# Side-chain swaps in a minibinder against MOTHER of FT and TFL1-like protein

Target sequence: MARSVEPLVVGRVIGDVLDMFTPASEFTVRYGTKQVTNGCDIKPSAAADKPHVQILGHPFSSNLYTLVMVDPDAPSPSEPRLREWLHWIVVDIPEGQDSTKGRELVAYMGPQPPTGIHRYILALFKQEGAMEGRIQVADARANFSTRRFAAQNRLGLPVAAVYFNSQKEPAAKKR

Starting binder: MSDEAQDQNQRRALRTIYPYLAPLKEMAKTDPGARRAYREMQREARINRREYAEFLRAWRARQ

A model of the two together, with the target as the first chain:
């Protein structure tokens, strides 16, 4: 099946960010005309604004989803002492719809890798119901734990995930 | 000579690095790995303490 987690294992997304899971849902992530596939390269300039994120399924189902975007390689892959850097959280996304129909808890911050090649993981979780009770997202993006956030909010294991690579673009030179 | 495009590139580069510097500096008080990461980010930003302070003042004044 095309929903294998093997690319996530090879890319160490399973391990560094997520536990092993069985894919149970599908979503698409698209920056402009480019659809994100596991391990693809996306330039920071192409990802400066939010991607289009569409959850596949029945558009009037009662199922709701949480989307999390993180960088485990911040500030650099050689010394990732800020792992994970939190880039985006959207909750209450209805099945069959896109992320604009959810509630943005942490504003999108596009990739800004200062050095080295960074992974950017988008993980999708199926909610047990509307996000209620204690939702605590620190105002700091540093040292976020996707695992701990999921556990604290009863999100369980992911139902889908995808990642891309990004690195600093060359600066324009003055002639 | 020093034109608007070059100044904007420098400000953009510092804004890219700035979010990481504050948490790394705090962690560096007790964590050698964070200290190494902080120094790496300073080298990437190519700023010294005075230039960084001047950048922050200028950036905040425009908010």
């Amino acid at each position: 099946m095309a929903r294998s987690v093997e690319p996530l294992v090879v890319g160490r997304v399973i391990g560094d960010v997520l536990d092993m899971f069985t894919p149970a849902s599908e979503f698409t992530v698209r920056y402009g005309t480019k659809q994100v596939t596991n391990g693809c390269d996306i330039k920071p300039s192409a990802a400066a604004d939010k991607p289009h994120v569409q959850i596949l399924g029945h558009p009037f189902s009662s199922n709701l989803y949480t989307l999390v975007m993180v960088d485990p390689d911040a500030p650099s892959p050689s010394e990732p002492r800020l792992r994970e850097w939190l880039h985006w959280i959207v909750v209450d996304i209805p099945e069959g719809q896109d992320s604009t129909k959810g509630r943005e808890l942490v504003a999108y911050m596009g990739p800004q890798p200062p050095t080295g090649i960074h992974r950017y993981i988008l993980a999708l979780f199926k909610q047990e119901g509307a996000m209620e009770g204690r939702i605590q997202v620190a105002d700091a993006r540093a040292n976020f734990s996707t695992r701990r956030f999921a556990a604290q909010n009863r999100l369980g294991l992911p139902v889908a995930a995808v990642y891309f690579n990004s690195q600093k673009e060359p600066a324009a030179k003055k002639r | 000579m020093s034109d608007e495009a070059q100044d904007q590139n420098q400000r953009r580069a510092l804004r890219t690095i700035y979010p990481y510097l504050a948490p790394l500096k705090e962690m560096a008080k007790t964590d050698p790995g964070a200290r190494r990461a902080y120094r790496e980010m300073q080298r990437e930003a190519r700023i010294n303490r005075r230039e960084y302070a001047e950048f922050l003042r200028a950036w905040r004044a425009r908010q």

The target was a seed plant protein, MOTHER of FT and TFL1-like isoform X1, and the site consisted mostly of loops. The 63-residue binder approached it with two helices. Binder Tyr20, Pro23, Leu24 and Met41 covered a hydrophobic patch that included target Pro75, Leu82, Trp85 and Pro114. Beside this patch, binder Asp31 and Arg36 formed salt bridges with target Arg81 and Glu79, respectively.

All structures and binding outcomes here were computed, and none was checked by experiment. Each trial was built on and compared with the best design so far, called the template.

## Trial 1: G33D + A37D

G33D + A37D was predicted to bind far worse. In the template's second helix, Gly33 grazed target Glu79 and Arg81, while Ala37 rested on target Pro75. The variant could not be placed reliably, so its contacts were unknown. New carboxylates may have been repelled by Glu79 or poorly solvated against the proline.

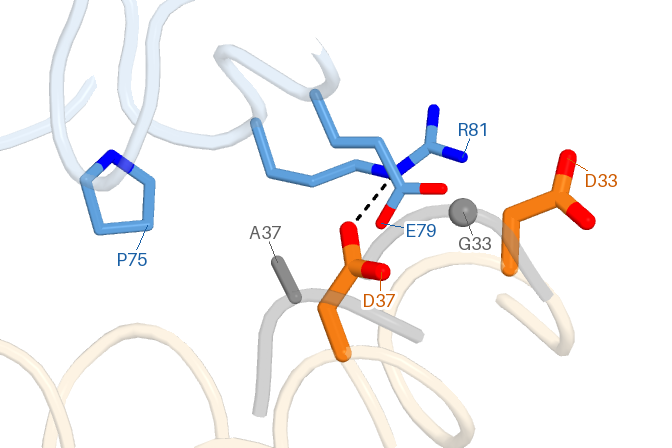
A37D and G33D near target Pro75, Glu79 and Arg81, with old side chains gray, new ones orange and target residues blue. Only one of the repeated predictions is pictured each time, with dashes for its possible hydrogen bonds; only those that persist from model to model count as bonds in the text.

## Trial 2: L24E + A37R + M41A

The calculation strongly disfavored L24E + A37R + M41A. All three original side chains had leaned on target Pro75, with Leu24 also reaching Leu82 and Met41 reaching Pro114. No dependable binding mode emerged. Adding charges and shortening the methionine probably stripped too much nonpolar cover from this patch.

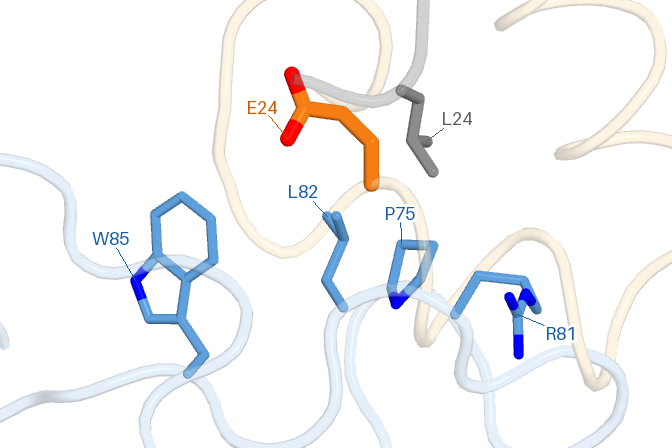
L24E, overlaid on the template's pose, with target Pro75, Arg81, Leu82 and Trp85.

## Trial 3: P19Q + Y20F + P23V

P19Q + Y20F + P23V was predicted to bind far better and became the template. In the first helix, Gln19 kept the proline's contact with target Trp85. Phe20 retained the tyrosine's contacts with target Pro75, Leu82, Trp85 and Pro114 and added Ala74. Val23 held on to target Leu82 and Ala142 and also reached Trp85. Farther away, binder Asn9 gained hydrogen bonds to target Gln112 and Glu169 and a contact with Ser45.

Losing the tyrosine hydroxyl may have suited the nonpolar surroundings, and replacing the prolines, which lack a backbone NH, may have steadied the helix. The individual contributions were not separated.

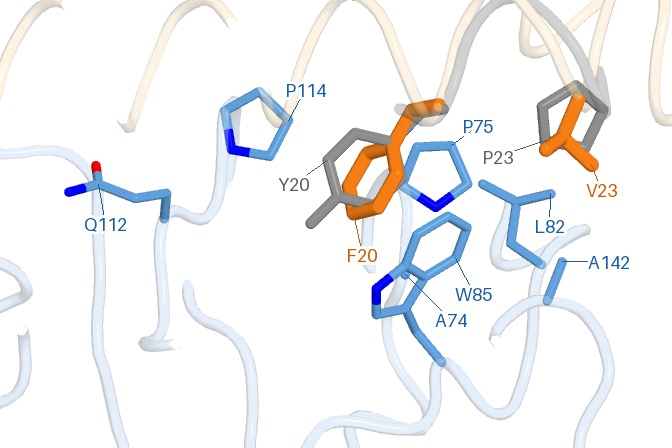
Y20F and P23V among target Ala74, Pro75, Leu82, Trp85, Pro114 and Ala142.

## Trial 4: I17H + D31A + R36Q

I17H + D31A + R36Q was predicted to weaken binding greatly. Ile17 had sat against target Pro114, while Asp31, in the connecting loop, and Arg36 had paired with target Arg81 and Glu79. The variant's placement was uncertain. Neither alanine nor glutamine can form a salt bridge, and histidine is more polar than isoleucine, so any of the swaps could have hurt.

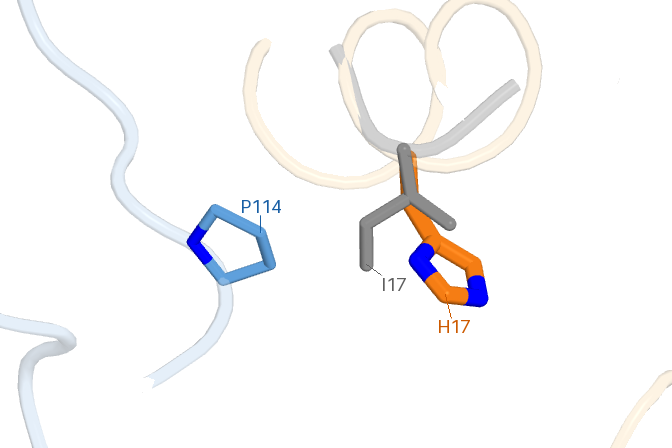
I17H beside target Pro114, superimposed on the template's pose.

## Trial 5: T16D + Q19Y

T16D + Q19Y was plainly disfavored by the calculation. Thr16 had lain against target Met109 and Gln112, and Gln19 against target Trp85. The binder now adopted a different pose. Asp16 touched Trp85 and engaged target Arg141 through a salt bridge and a hydrogen bond to its backbone, while Tyr19 met target Leu82 and Ala142. The new charge pair apparently did not make up for leaving the earlier arrangement.

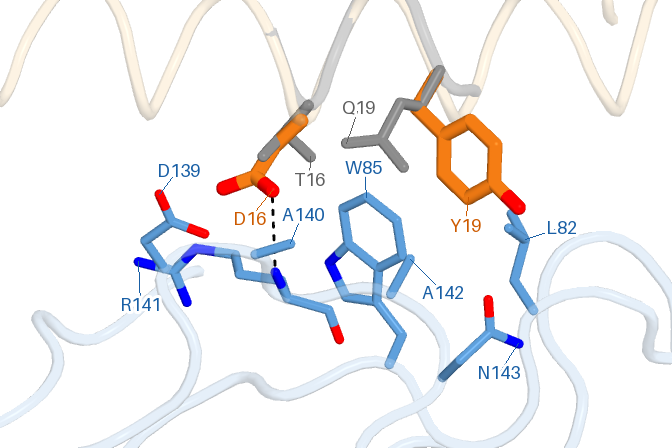
T16D and Q19Y with target Leu82, Trp85, Arg141 and Ala142, the old binder overlaid on the new pose.

## Trial 6: M1Q + Q10D + A37N

Predicted binding was essentially unchanged by M1Q + Q10D + A37N, and the template was kept. Gln1 lost the methionine's contact with target Ser45, and Asp10 lost a faint one with target Ala171. Asn37 lay against target Glu79 and Arg81, as Ala37 did in this template. Small contacts shifted elsewhere too. The binder's N-terminal contact seemed dispensable, and position 37 tolerated a modest, neutral polar group.

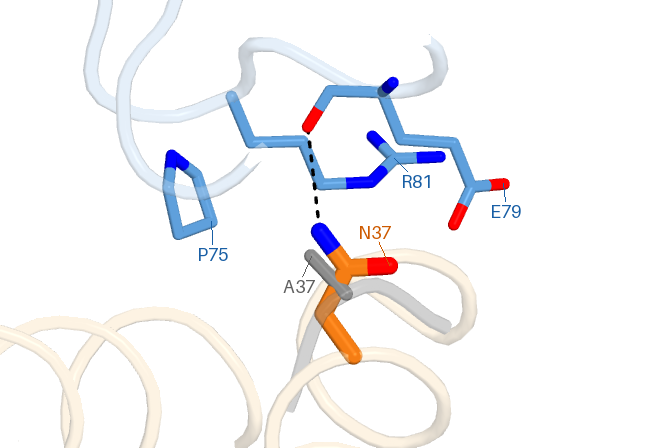
A37N next to target Pro75, Glu79 and Arg81.

## Trial 7: A13Q + G33K + R36K

With A13Q + G33K + R36K, predicted binding fell sharply. Ala13 had skimmed target Gln112, Gly33 had lain near target Glu79 and Arg81, and Arg36 had formed the salt bridge to Glu79. The model did not settle on a trustworthy complex. Lysine preserved the charge at position 36, so possible causes included crowding at 13 or 33, repulsion between Lys33 and Arg81, or loss of arginine's hydrogen-bonding geometry.

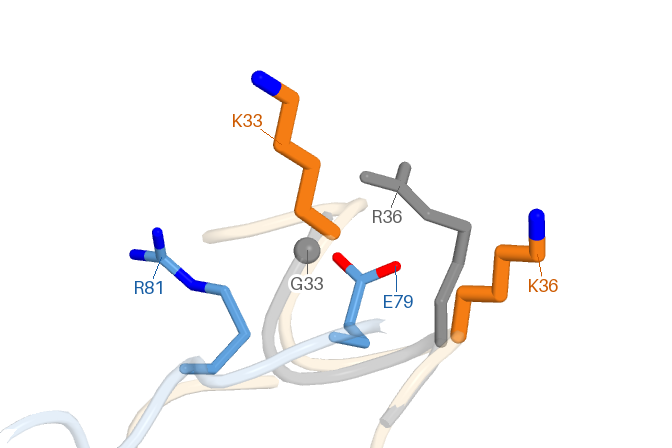
R36K and G33K on the template's pose, with target Glu79 and Arg81.

## Trial 8: V23L + L24F + A34V

V23L + L24F + A34V was predicted to bind much worse. Val23 had fitted against target Leu82, Trp85 and Ala142, Leu24 against Pro75 and Leu82, and Ala34 had just reached Arg81. Every replacement was hydrophobic but larger, and no convincing pose resulted. The combined bulk may have exceeded the available space.

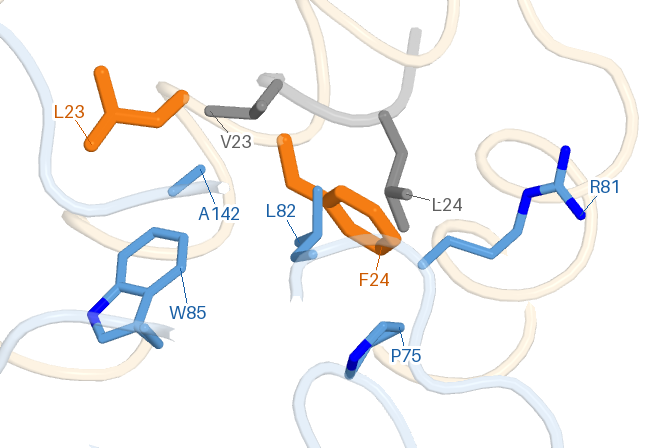
L24F and V23L with target Pro75, Arg81, Leu82, Trp85 and Ala142.

## Trial 9: R12S + L24E

The calculation heavily disfavored R12S + L24E. Arg12 had stretched along target Gln112, and Leu24 had covered target Pro75 and Leu82. The variant's contacts could not be established. As in trial 2, a glutamate facing nonpolar residues was a plausible culprit, although shortening Arg12 may also have mattered.

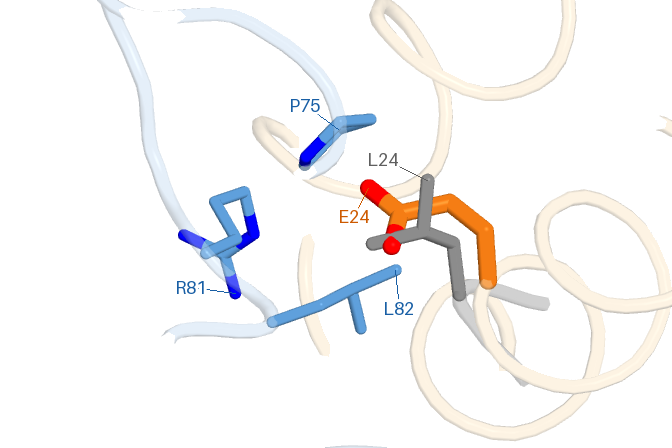
L24E near target Pro75, Arg81 and Leu82.

## Trial 10: L24M + E40K

L24M + E40K was predicted to strengthen binding and was carried forward as the template. Met24 kept the leucine's contacts with target Pro75 and Leu82. Glu40 had brushed target Ser76, Ser78 and Glu79, whereas Lys40 brushed only Glu79. The backbone of binder Gly33 gained a hydrogen bond to target Arg81, while binder Glu44 lost one to target Thr115 and Arg36 lay less snugly against Glu79.

Flexible methionine may have fitted the patch better, and lysine may have eased repulsion near Glu79. Neither swap was tested alone.

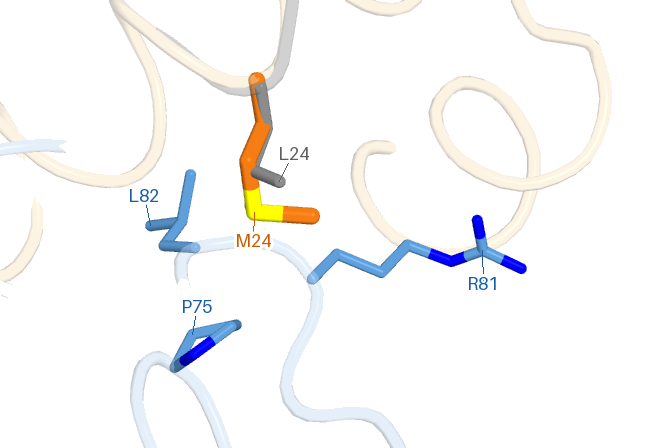
L24M alongside target Pro75, Arg81 and Leu82.

## Trial 11: M1Q + N9L + A37Y

For M1Q + N9L + A37Y, the prediction was much weaker binding. Met1 and Asn9 had touched target Ser45, Asn9 had hydrogen-bonded to target Gln112 and Glu169, and Ala37 had lightly contacted target Glu79 and Arg81. No reliable pose was found. Since M1Q had been tolerated in trial 6, the likelier causes were leucine's nonpolar side chain or tyrosine's bulk.

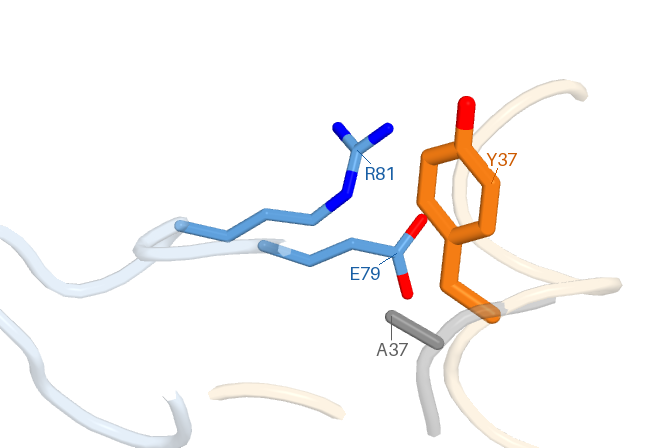
A37Y overlaid on the template's pose, beside target Glu79 and Arg81.

## Trial 12: M27Y + A34S + E44A

M27Y + A34S + E44A was strongly disfavored by the calculation. Met27 had rested on target Arg81, with Ala34 at that residue's edge, and Glu44 had only grazed target Thr115. The variant had no well-defined placement. A rigid ring might have fitted against Arg81 less readily than methionine, but the other swaps could not be ruled out.

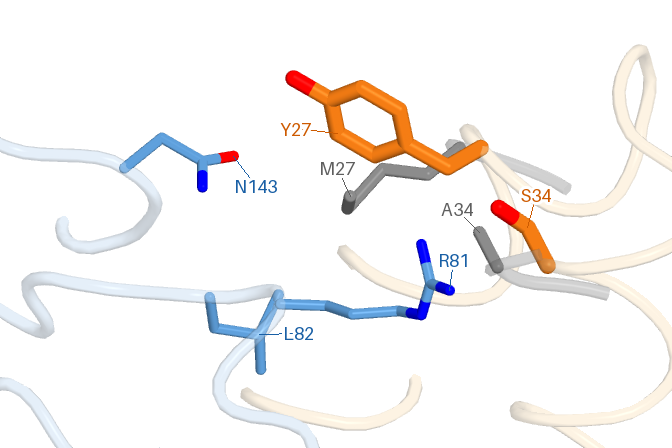
M27Y and A34S superimposed on the template's pose, with target Arg81, Leu82 and Asn143.

## Trial 13: M1L + N9H + M24V

M1L + N9H + M24V was predicted to bind far worse. The swaps affected the contact of Met1 with target Ser45, the hydrogen bonds of Asn9 to target Gln112 and Glu169, and the cover Met24 gave target Pro75 and Leu82. The resulting pose was too uncertain to interpret. Short, beta-branched valine may have failed to span the surface that leucine and methionine both reached.

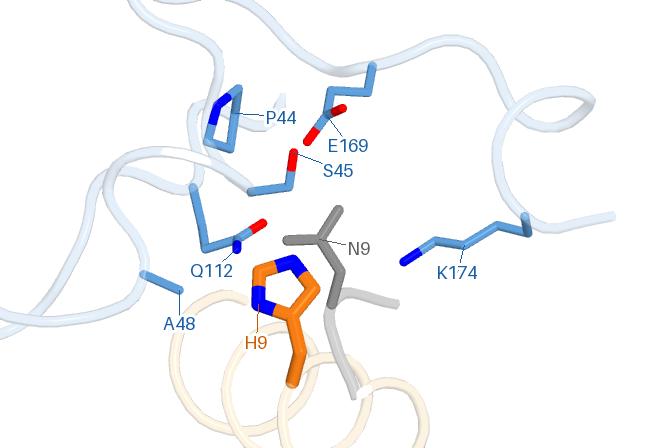
N9H among target Pro44, Ser45, Ala48, Gln112 and Glu169.

## Trial 14: M1W + A13L + K40E

Predicted binding dropped steeply with M1W + A13L + K40E. Met1 had touched target Ser45, while Ala13 and Lys40 had made marginal contacts with target Gln112 and Glu79, respectively. The variant found no credible binding mode. As in trial 7, enlarging position 13 might have crowded Gln112, though the tryptophan and the charge reversal were also suspects.

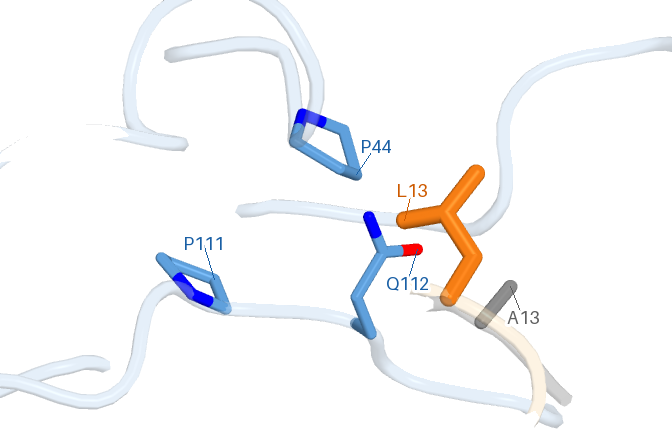
A13L on the template's pose, near target Pro44, Pro111 and Gln112.

## Trial 15: N9H + K40E

N9H + K40E was predicted to weaken binding greatly. His9 kept the asparagine's contact with target Ser45 and hydrogen bonds to Gln112 and Glu169, and added Pro44, but lost the backbone hydrogen bond to Gln112. Glu40 put a negative charge close to target Glu79, where lysine had offered a positive one. Binder Arg12 left Gln112 for a salt bridge with target Asp49. Repulsion and the looser hold on Gln112 may have contributed, but the contacts did not clearly explain so large a drop.

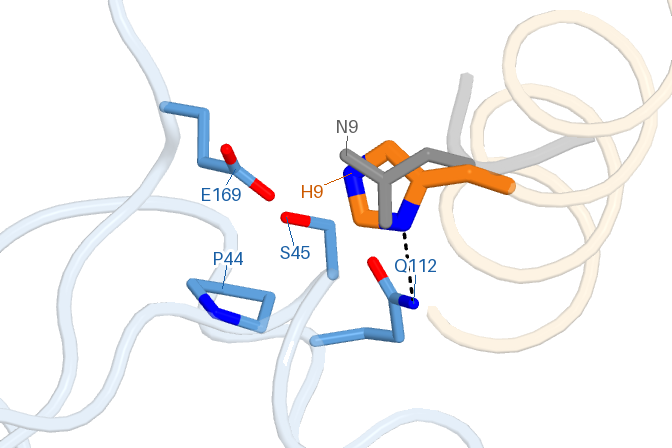
N9H with target Pro44, Ser45, Gln112 and Glu169.

## Trial 16: R12H + E44Y

The calculation rated R12H + E44Y far below the template. Arg12 had lain across target Ala48 and Gln112, and Glu44 had been at the fringe of target Thr115. No dependable pose was obtained. As with serine in trial 9, histidine may have lacked arginine's reach, but both swaps had come with another change.

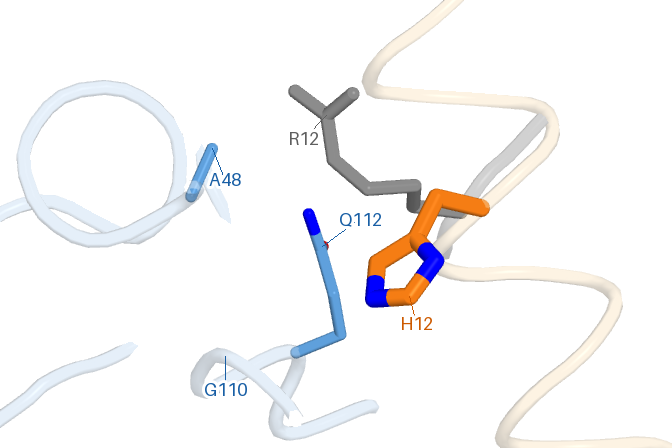
R12H overlaid on the template's pose, with target Ala48, Gly110 and Gln112.

## Trial 17: N9H + K40E + W59R

N9H + K40E + W59R was predicted to bind better and became the template. His9 hydrogen-bonded to target Gln112 and rested against Glu169, giving up the asparagine's other contacts. Glu40 again sat close to the like-charged target Glu79. Binder Ala34, Ala37 and Glu44 settled against target Arg81, Glu79 and Thr115, respectively, while Met1 left target Ser45.

Only W59R distinguished this variant from trial 15, so it accounted for the reversal in this background. Yet neither Trp59 nor Arg59, late in the second helix, made steady contact with the target. An effect on the binder's own fold or overall charge was possible, but the contacts did not explain it.

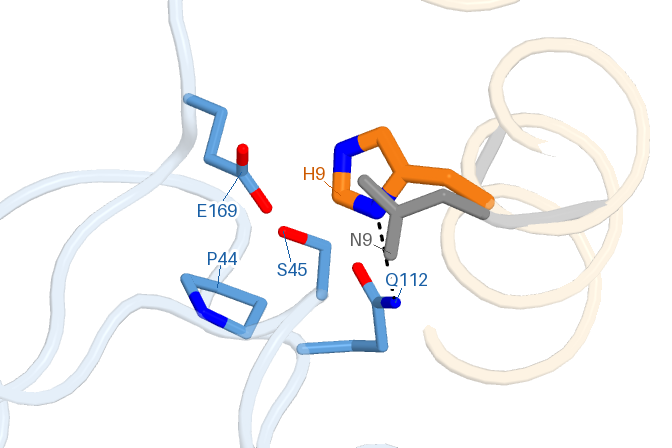
N9H beside target Pro44, Ser45, Gln112 and Glu169.

## Trial 18: D31E + M41I + E44R

D31E + M41I + E44R left predicted binding about level, so the swaps were not kept. Glu31 preserved the aspartate's salt bridge to target Arg81. Ile41 retained the methionine's contact with target Pro75 but lost Pro114. Arg44 stayed against target Thr115 and added a hydrogen bond to it, while binder Ala37 and Glu40 lost their interactions with target Glu79. Small gains and losses may have cancelled.

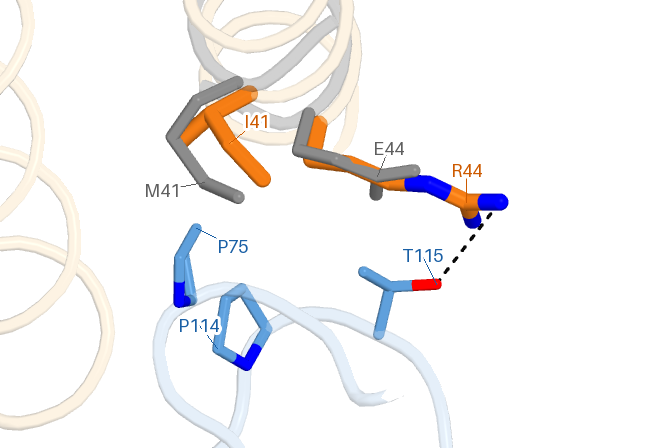
M41I and E44R with target Pro75, Pro114 and Thr115.

## The best design and what the predictions favor

The best design came from trial 17. It differed from the start by N9H + P19Q + Y20F + P23V + L24M + W59R, with position 40 back at glutamate. It was predicted to bind far better than the start, through a confidently modelled interface.

Final binder: MSDEAQDQHQRRALRTIYQFLAVMKEMAKTDPGARRAYREMQREARINRREYAEFLRARRARQ

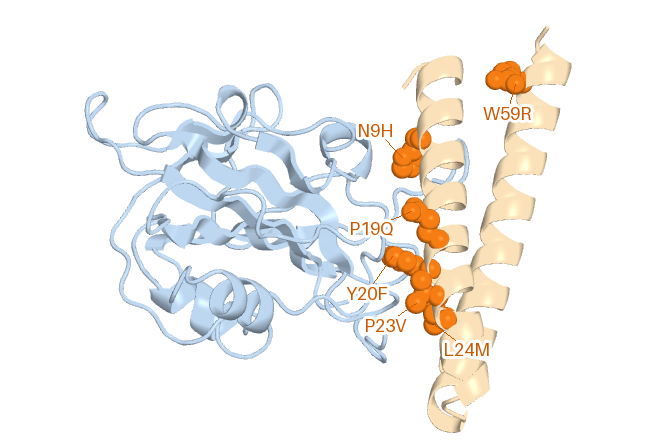
The final complex, with the target pale blue, the binder pale orange and side chains that differ from the start as orange spheres.

Most swaps were tested in groups, so the preferences at single positions remain inferences. The predictions favor a closely fitted nonpolar center: binder Phe20, Val23 and Met24 over the patch around target Pro75, Leu82 and Trp85, supported by Ile17 and Met41 at target Pro114 and Gln19 at Trp85.

Around that center, they favor an acidic residue at binder position 31 and Met27 for target Arg81, and binder Arg36 for target Glu79. Near target Gln112, they favor Arg12, Thr16 and a hydrogen-bonding side chain at position 9. Binder Glu51 also paired with target Lys168 in the final model, but was never varied. His9 and Glu40 were favored together only with Arg59, which lay outside the interface.

The calculations argue against charge at binder position 24, added bulk across 23 and 24, and prolines at 19 and 23. They also favor keeping positions 13, 33 and 34 small, and avoiding large or charged side chains at 37, where alanine and asparagine were both accommodated.